# Tuning a minibinder against an ABM domain protein

The starting design is a helical minibinder of 67 residues, and in the predictions it has no settled way of sitting on its target, an ABM domain-containing protein. Every structure and every change in binding described here is computed, and none has been measured.

The target sequence: MYYRLTRVNFDPSKYDAMLANMNSTNDQFRGISGCVSVLAIRTAEDQAIAIAQYESKEAAEAAQEQVSAILGGMAEYMTDAPLIRQGDVIWDAFA

The starting binder: SNYEHYDLAVLAYEAKKILEANGYDYAAVMPRVSQADMARLLRAFERGEITPDELYEELRRLSRAGQ

Folding the sequences together gives this model.
Amino acid sequence: MYYRLTRVNFDPSKYDAMLANMNSTNDQFRGISGCVSVLAIRTAEDQAIAIAQYESKEAAEAAQEQVSAILGGMAEYMTDAPLIRQGDVIWDAFA
Amino acid sequence: SNYEHYDLAVLAYEAKKILEANGYDYAAVMPRVSQADMARLLRAFERGEITPDELYEELRRLSRAGQ
Repeated sequence: MYYRLTRVNFDPSKYDAMLANMNSTNDQFRGISGCVSVLAIRTAEDQAIAIAQYESKEAAEAAQEQVSAILGGMAEYMTDAPLIRQGDVIWDAFA
Repeated sequence: SNYEHYDLAVLAYEAKKILEANGYDYAAVMPRVSQADMARLLRAFERGEITPDELYEELRRLSRAGQ
């Protein structure tokens, strides 16, 4: 299992519009081979973290262009450059 | 500039910032542009080789060609 985390800062006054745009991309994410899960959490009034889970590092790499294009479509709502971190799962209490 | 090493989502934010500072609506462009093309155009803009208007027109043209 391999994870990609994208921290996004956004204009809180555009939150509902941003969610509507995110919801419009559901089928694009569901069509990504090797993508197990994608969700976002709101970590502050102006901040969210998207959390993507892939079967493998190779699956995440193969999906990168498609996922980045979807996230690029969200740039309208961003107030800062997104921060991206990714890596292998090194511990899972429920595995 | 290390644009060729940046994720397209980061490059899209940079393009949005430039376009909006110059009176363009980034959402109206909604670029479907490759990472390589975006990096090339942003580098050309940073070097002064193209204007904000030329950046906008190229992003719009390339996005249409990718449809």

Each mutant is built on the best design so far, called the template, and compared with it.

## 1. V10A, Y13W and A27S

The first mutant combines V10A, Y13W and A27S, and predicted affinity for the target worsens. In the binder's first helix, Val10 shrinks and Tyr13 takes on a larger ring, while Ala27 in the second helix gains a hydroxyl. Neither design docks reliably, so contacts cannot explain the decline. The starting design remains the template.

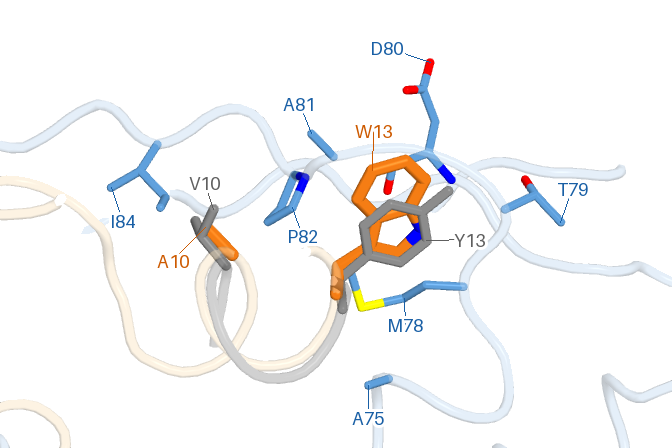
Y13W and V10A near target Ala75, Met78 to Pro82 and Ile84, with old side chains in gray, new ones in orange and target residues in blue. In every panel, a dashed line is a polar contact in that particular model; a bond that most other predictions lack is treated as absent in the text.

## 2. L8E

Next is the binder carrying L8E, which is predicted to outperform the template in binding the target. With leucine at this first-helix position, the binder has no dependable placement. With glutamate it finds one: Glu8 forms a salt bridge with target Arg4, hydrogen-bonds to target Gln64 and rests against target Val67 and Ser68.

A charge pair and a hydrogen bond both need particular partners, which may help single out one orientation. This mutant becomes the template.

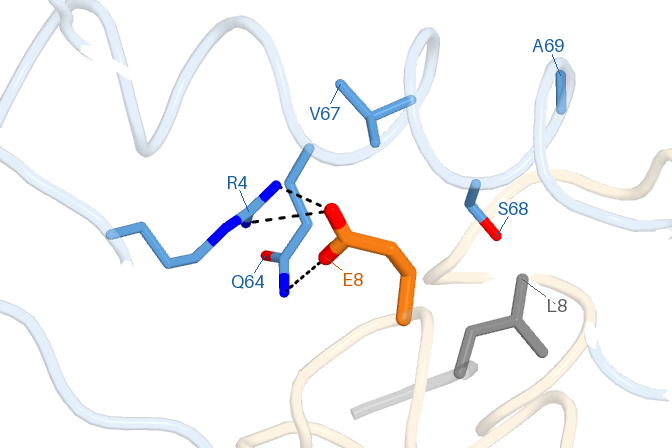
L8E beside target Arg4, Gln64, Val67, Ser68 and Ala69.

## 3. E8L, A9F and E46G

Together, E8L, A9F and E46G strengthen the modelled interaction. Binder position 8 returns to leucine, giving up its salt bridge and hydrogen bond to lie against Glu65, Ser68 and Ala69 on a target helix. Next door, Ala9 reaches only target Pro82, whereas Phe9 fills a pocket lined by target Thr6, Val8, Ser68, Leu71, Gly72, Met74, Met78 and Pro82. Position 46, in the binder's third helix, makes no lasting contact before or after.

The binder also shifts. Its Asp7 trades a salt bridge with target Arg4 for hydrogen bonds to target Gln64 and Ser68, and its Tyr13 gains one to the backbone of target Thr79. Binder Tyr6 and Tyr26 lose theirs to target Gln64 and Gly72, respectively.

Burying an aromatic ring in a largely nonpolar pocket is the likeliest source of the gain, though this mutant cannot separate the swaps. All three carry forward.

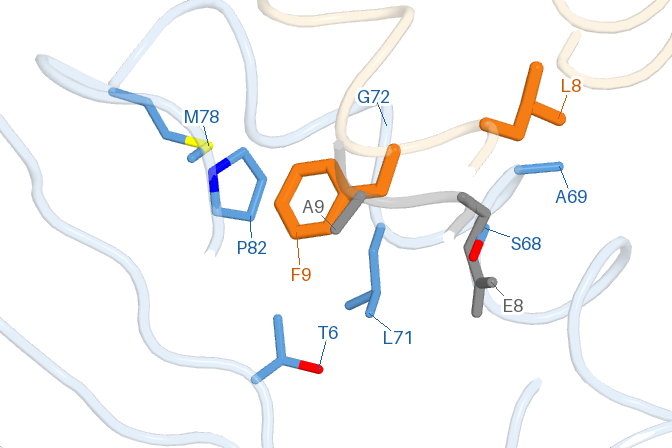
A9F and E8L among target Thr6, Ser68, Ala69, Leu71, Gly72, Met78 and Pro82.

## 4. A12T and P31R

With A12T and P31R, predicted affinity improves. In the first helix, Ala12 only grazes target Gly72 and Ala75, while the somewhat larger Thr12 settles against that glycine. In the second helix, Pro31 hardly reaches target Glu76, while Arg31 forms a salt bridge with it.

Closer packing and the new charge pair could both contribute, as could removing a proline from a helix. Both swaps join the template.

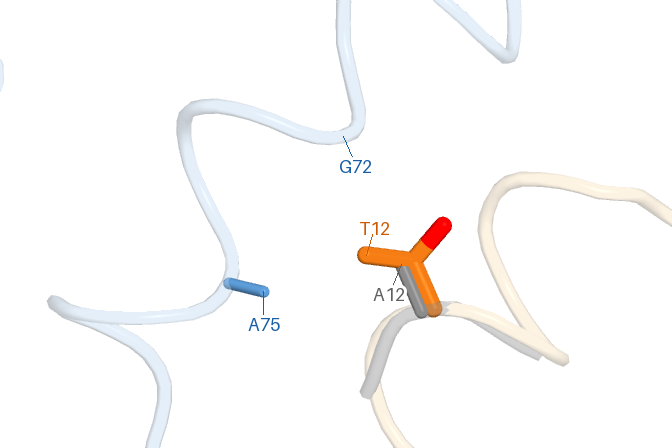
A12T next to target Gly72 and Ala75.

## 5. L8I

The binder carrying L8I falls far short of the template in predicted binding. Leu8 lies against target Glu65, Ser68 and Ala69, and Ile8 keeps only the last two. Binder Met30 also loses touch with target Glu76.

Isoleucine has the same atoms as leucine but branches closer to the backbone, which may suit both the helix and this surface less well. Still, the contact changes are modest for so large a drop. Leu8 stays.

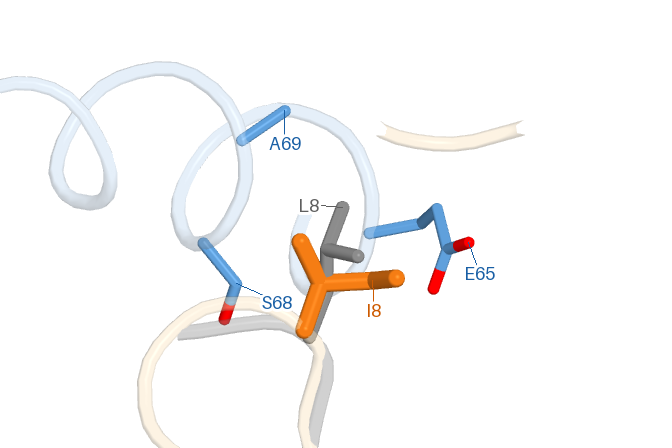
L8I alongside target Glu65, Ser68 and Ala69.

## 6. R31I

The thing to know about R31I is that it greatly weakens the predicted interaction. Arg31 pairs with target Glu76, whereas the shorter, uncharged isoleucine finds no consistent partner.

The first helix and the loop before it adjust too. Binder Asp7 regains its salt bridge with target Arg4 but loses its hydrogen bond to target Ser68. Binder Leu8 exchanges target Ala69 for Gln64 and bonds to that same serine through its backbone, while binder Phe9 slips away from target Val8. Since only one residue changes, this is good reason to suspect that the arginine's salt bridge matters. The template keeps Arg31.

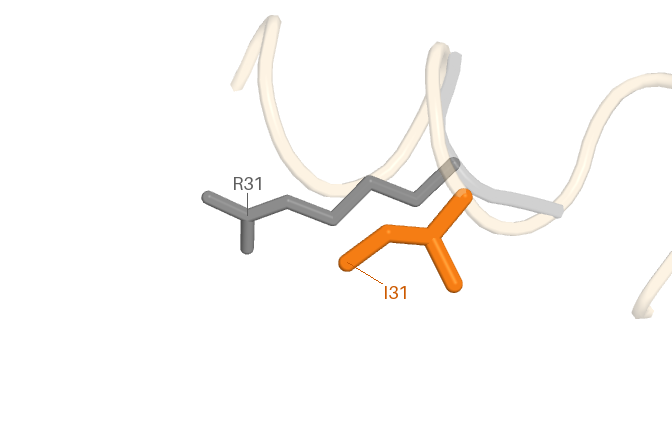
R31I with the old binder laid onto the new pose, and no target residue near enough to draw.

## 7. F9Q

After F9Q, expected affinity drops sharply. Phe9 fills the target pocket around Leu71, Met74 and Met78, and with glutamine there the binder no longer has a well-defined position. A flexible polar amide is probably a poor substitute for a flat, greasy ring, which supports the idea of Phe9 as an anchor. The swap is discarded.

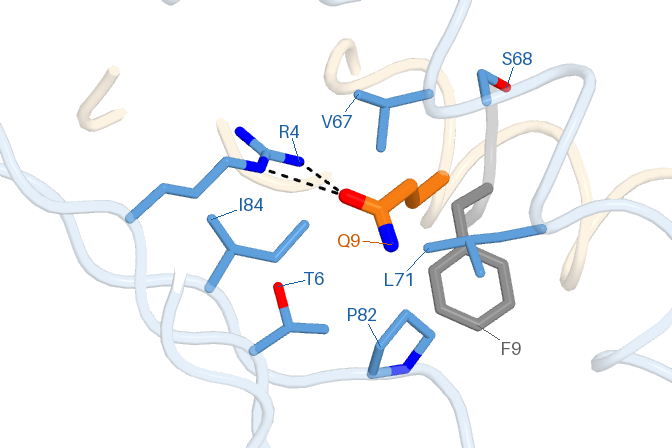
F9Q with target Arg4, Thr6, Val67, Ser68, Leu71, Pro82 and Ile84.

## 8. Q35R

Here the binder carries Q35R, and it is predicted to underperform the template by a wide margin. Gln35, in the third helix, hydrogen-bonds to target Gln28 and leans on target Ala69 and Ile70. With arginine, the complex cannot be placed with confidence. The longer, charged side chain may not fit where the neutral amide does, so Gln35 stays.

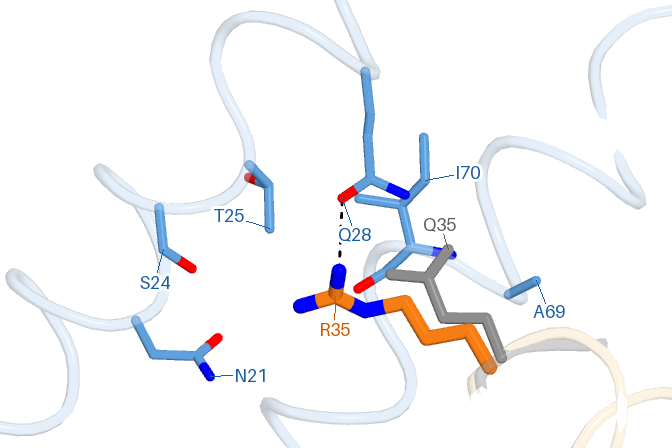
Q35R near target Asn21, Ser24, Thr25, Gln28, Ala69 and Ile70.

## 9. M30S

The effect of M30S is to strengthen the computed interaction. Met30, in the second helix, presses on target Gly73 and Glu76, while Ser30 merely brushes the glutamate. The gains appear elsewhere: binder Lys16 adds a hydrogen bond to the backbone of target Met78, and binder Arg31 now packs against target Glu76 as well as pairing with its charge.

A plausible reading is that the smaller side chain lets other residues sit more snugly. This mutant becomes the template.

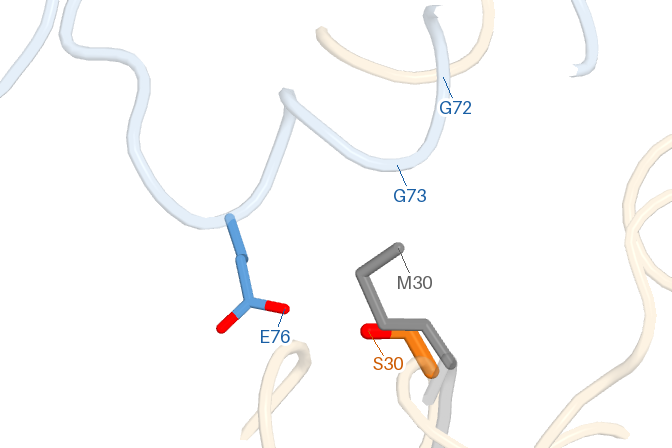
M30S beside target Gly72, Gly73 and Glu76.

## 10. L8A, A27L and R43A

This mutant brings L8A, A27L and R43A, and predicted affinity worsens greatly. In the template, Leu8 lies on target Glu65, Ser68 and Ala69, Ala27 sits against target Glu76, and Arg43 reaches from the third helix to form a salt bridge with target Glu65.

The mutant has no reliable docking arrangement. Lost packing, crowding at position 27 and a lost charge pair are all possible causes, and they cannot be told apart here. None of the swaps is kept.

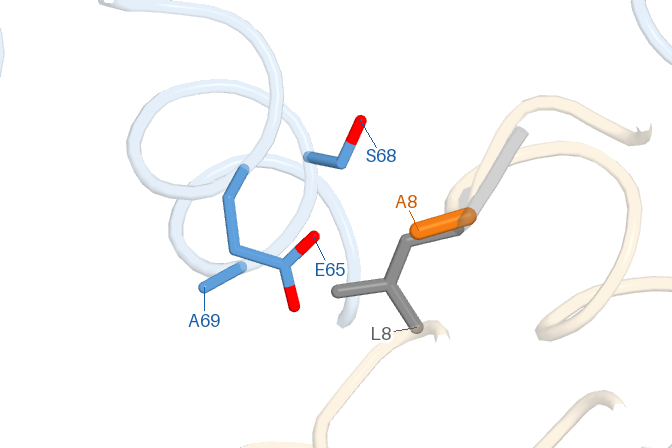
L8A facing target Glu65, Ser68 and Ala69.

## 11. Q35L

Carrying Q35L, the binder is expected to bind far less well than the template. Gln35 touches target Gln28, Ala69 and Ile70, but Leu35 retains only the isoleucine, and the binder shifts. Leucine is close to glutamine in size but its side chain cannot hydrogen-bond, which suggests that the link to target Gln28 helps position the third helix. The template is unchanged.

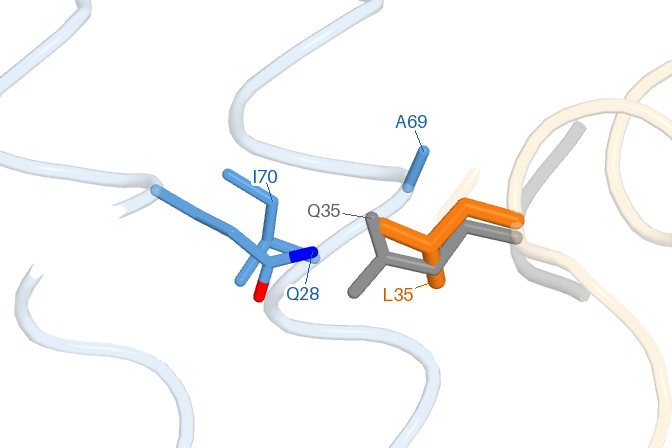
Q35L with target Gln28, Ala69 and Ile70.

## 12. F9H, R31Y and R43D

In combination, F9H, R31Y and R43D severely weaken the modelled interaction. Histidine offers a smaller, more polar ring to the pocket that binder Phe9 fills. Tyrosine removes the positive charge paired with target Glu76, and aspartate puts a negative charge where arginine paired with target Glu65.

No trustworthy pose remains, and any of the three could be responsible. All are dropped.

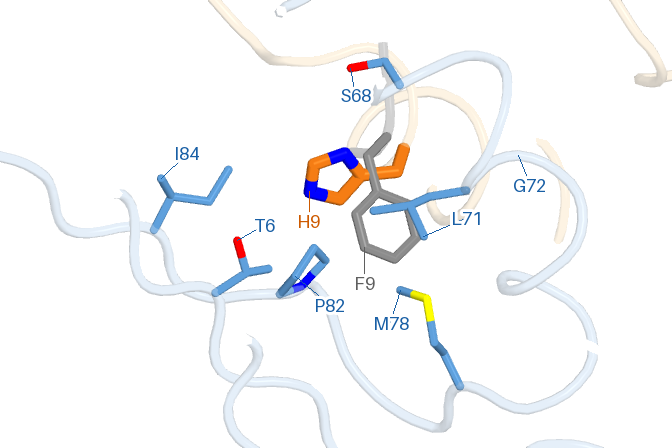
F9H among target Thr6, Ser68, Leu71, Gly72, Met78, Pro82 and Ile84.

## 13. E14D

With E14D, predicted affinity falls steeply. Glu14, in the first helix, only skims target Ala81, and Asp14 makes no persistent contact. That small difference does not explain the result. Aspartate is less comfortable in a helix than glutamate, so it may unsettle the segment carrying binder Phe9 and Tyr13. Glu14 stays.

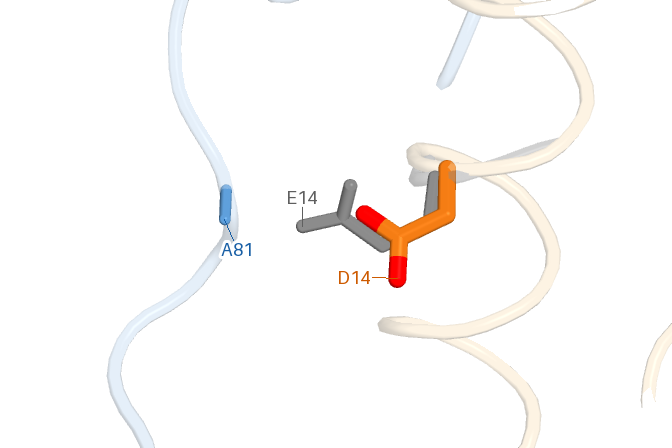
E14D near target Ala81.

## 14. T12L

The binder with T12L trails far behind the template in predicted binding. Thr12 rests on target Gly72, and leucine leaves the binder without a clear placement. Glycine has no side chain, so a neighboring helix can approach it closely. Alanine and threonine both allow docking here, which suggests that leucine is too bulky for the gap. The template keeps Thr12.

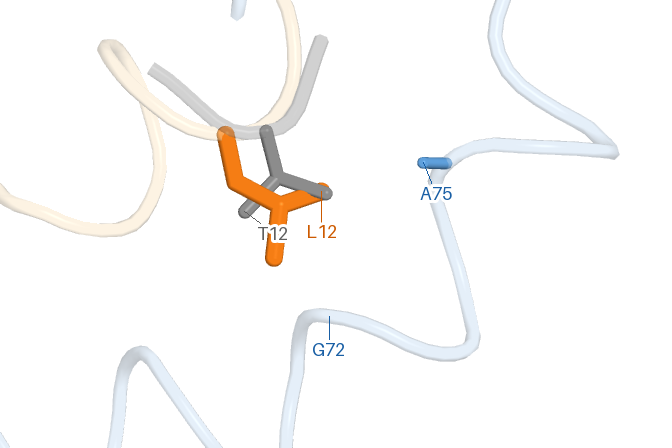
T12L next to target Gly72 and Ala75.

## 15. F9Y

The thing to know about F9Y is that it weakens the predicted interaction, though less drastically than F9Q. Tyr9 occupies the same pocket as Phe9 and keeps every partner except target Val8, while binder Thr12 picks up a contact with target Ala75. The ring probably preserves most of the fit, but its hydroxyl gains no hydrogen bond to the target and may be costly to bury. Phe9 stays.

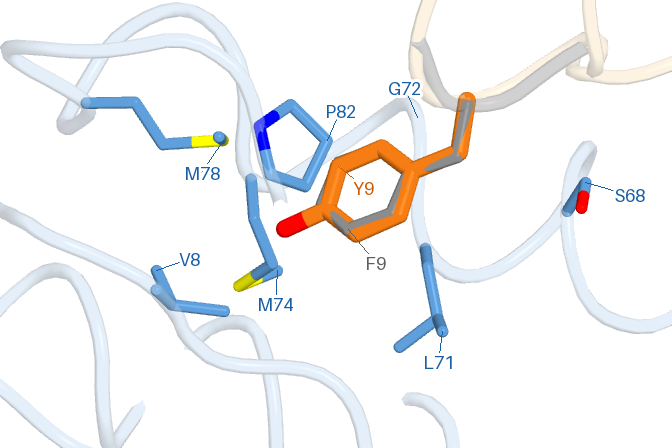
F9Y surrounded by target Val8, Ser68, Leu71, Gly72, Met74, Met78 and Pro82.

## 16. Q35D

After Q35D, computed affinity is much worse. Where Gln35 bonds to target Gln28 and packs against target Ala69 and Ile70, aspartate gives no dependable pose. It may be too short for the hydrogen bond, and its charge may sit badly beside nonpolar residues. With arginine and leucine also faring poorly, the position appears to favor a neutral, polar side chain of glutamine's reach. The swap is not kept.

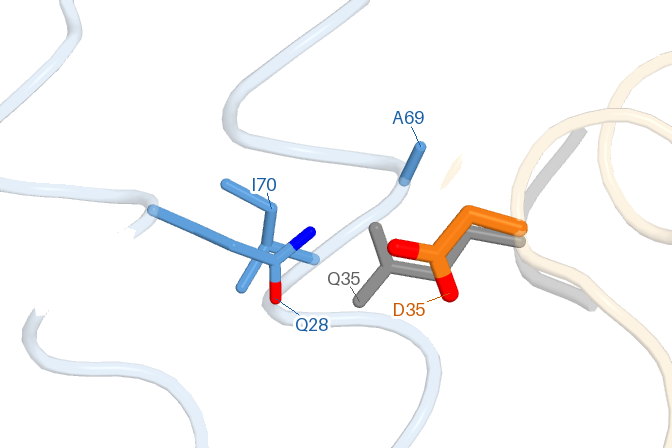
Q35D laid onto the earlier design's pose, with target Gln28, Ala69 and Ile70.

## What this target wants

The best design is mutant 9, which differs from the start by A9F, A12T, M30S, P31R and E46G. It is predicted to bind far better than the starting design, with a confidently modelled interface.

Its sequence: SNYEHYDLFVLTYEAKKILEANGYDYAAVSRRVSQADMARLLRAFGRGEITPDELYEELRRLSRAGQ

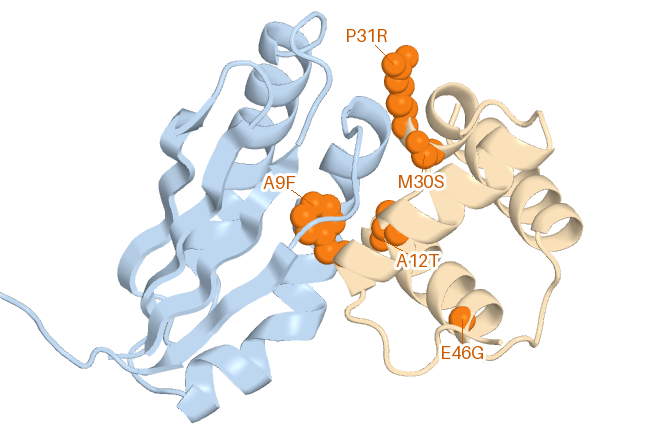
The whole final complex, with the target in pale blue, the binder in pale orange and side chains that differ from the start as orange spheres.

The predictions favor an interface built around the binder's first helix, with phenylalanine at position 9 in the pocket around target Leu71, Met74, Met78 and Pro82. In this pose they prefer leucine at position 8 and a compact residue such as threonine at 12, opposite target Gly72. Binder Val10, Tyr13 and Lys16 extend the contact along the target loop from Met78 to Pro82, the latter two hydrogen-bonding to its backbone, and binder Asp7 bonds to target Gln64 and Ser68. None of those four is tested on its own.

Around that core, the predictions favor matched polar partners: binder Arg31 for target Glu76, binder Gln35 for target Gln28 and, on less direct evidence, binder Arg43 for target Glu65. A small serine does better than methionine at binder position 30, despite touching the target less.

They disfavor polar groups in the pocket, bulk at binder position 12, loss of the positive charge at 31, and a charged or purely greasy side chain at 35. Even conservative swaps deserve caution, since L8I and E14D both carry large predicted costs.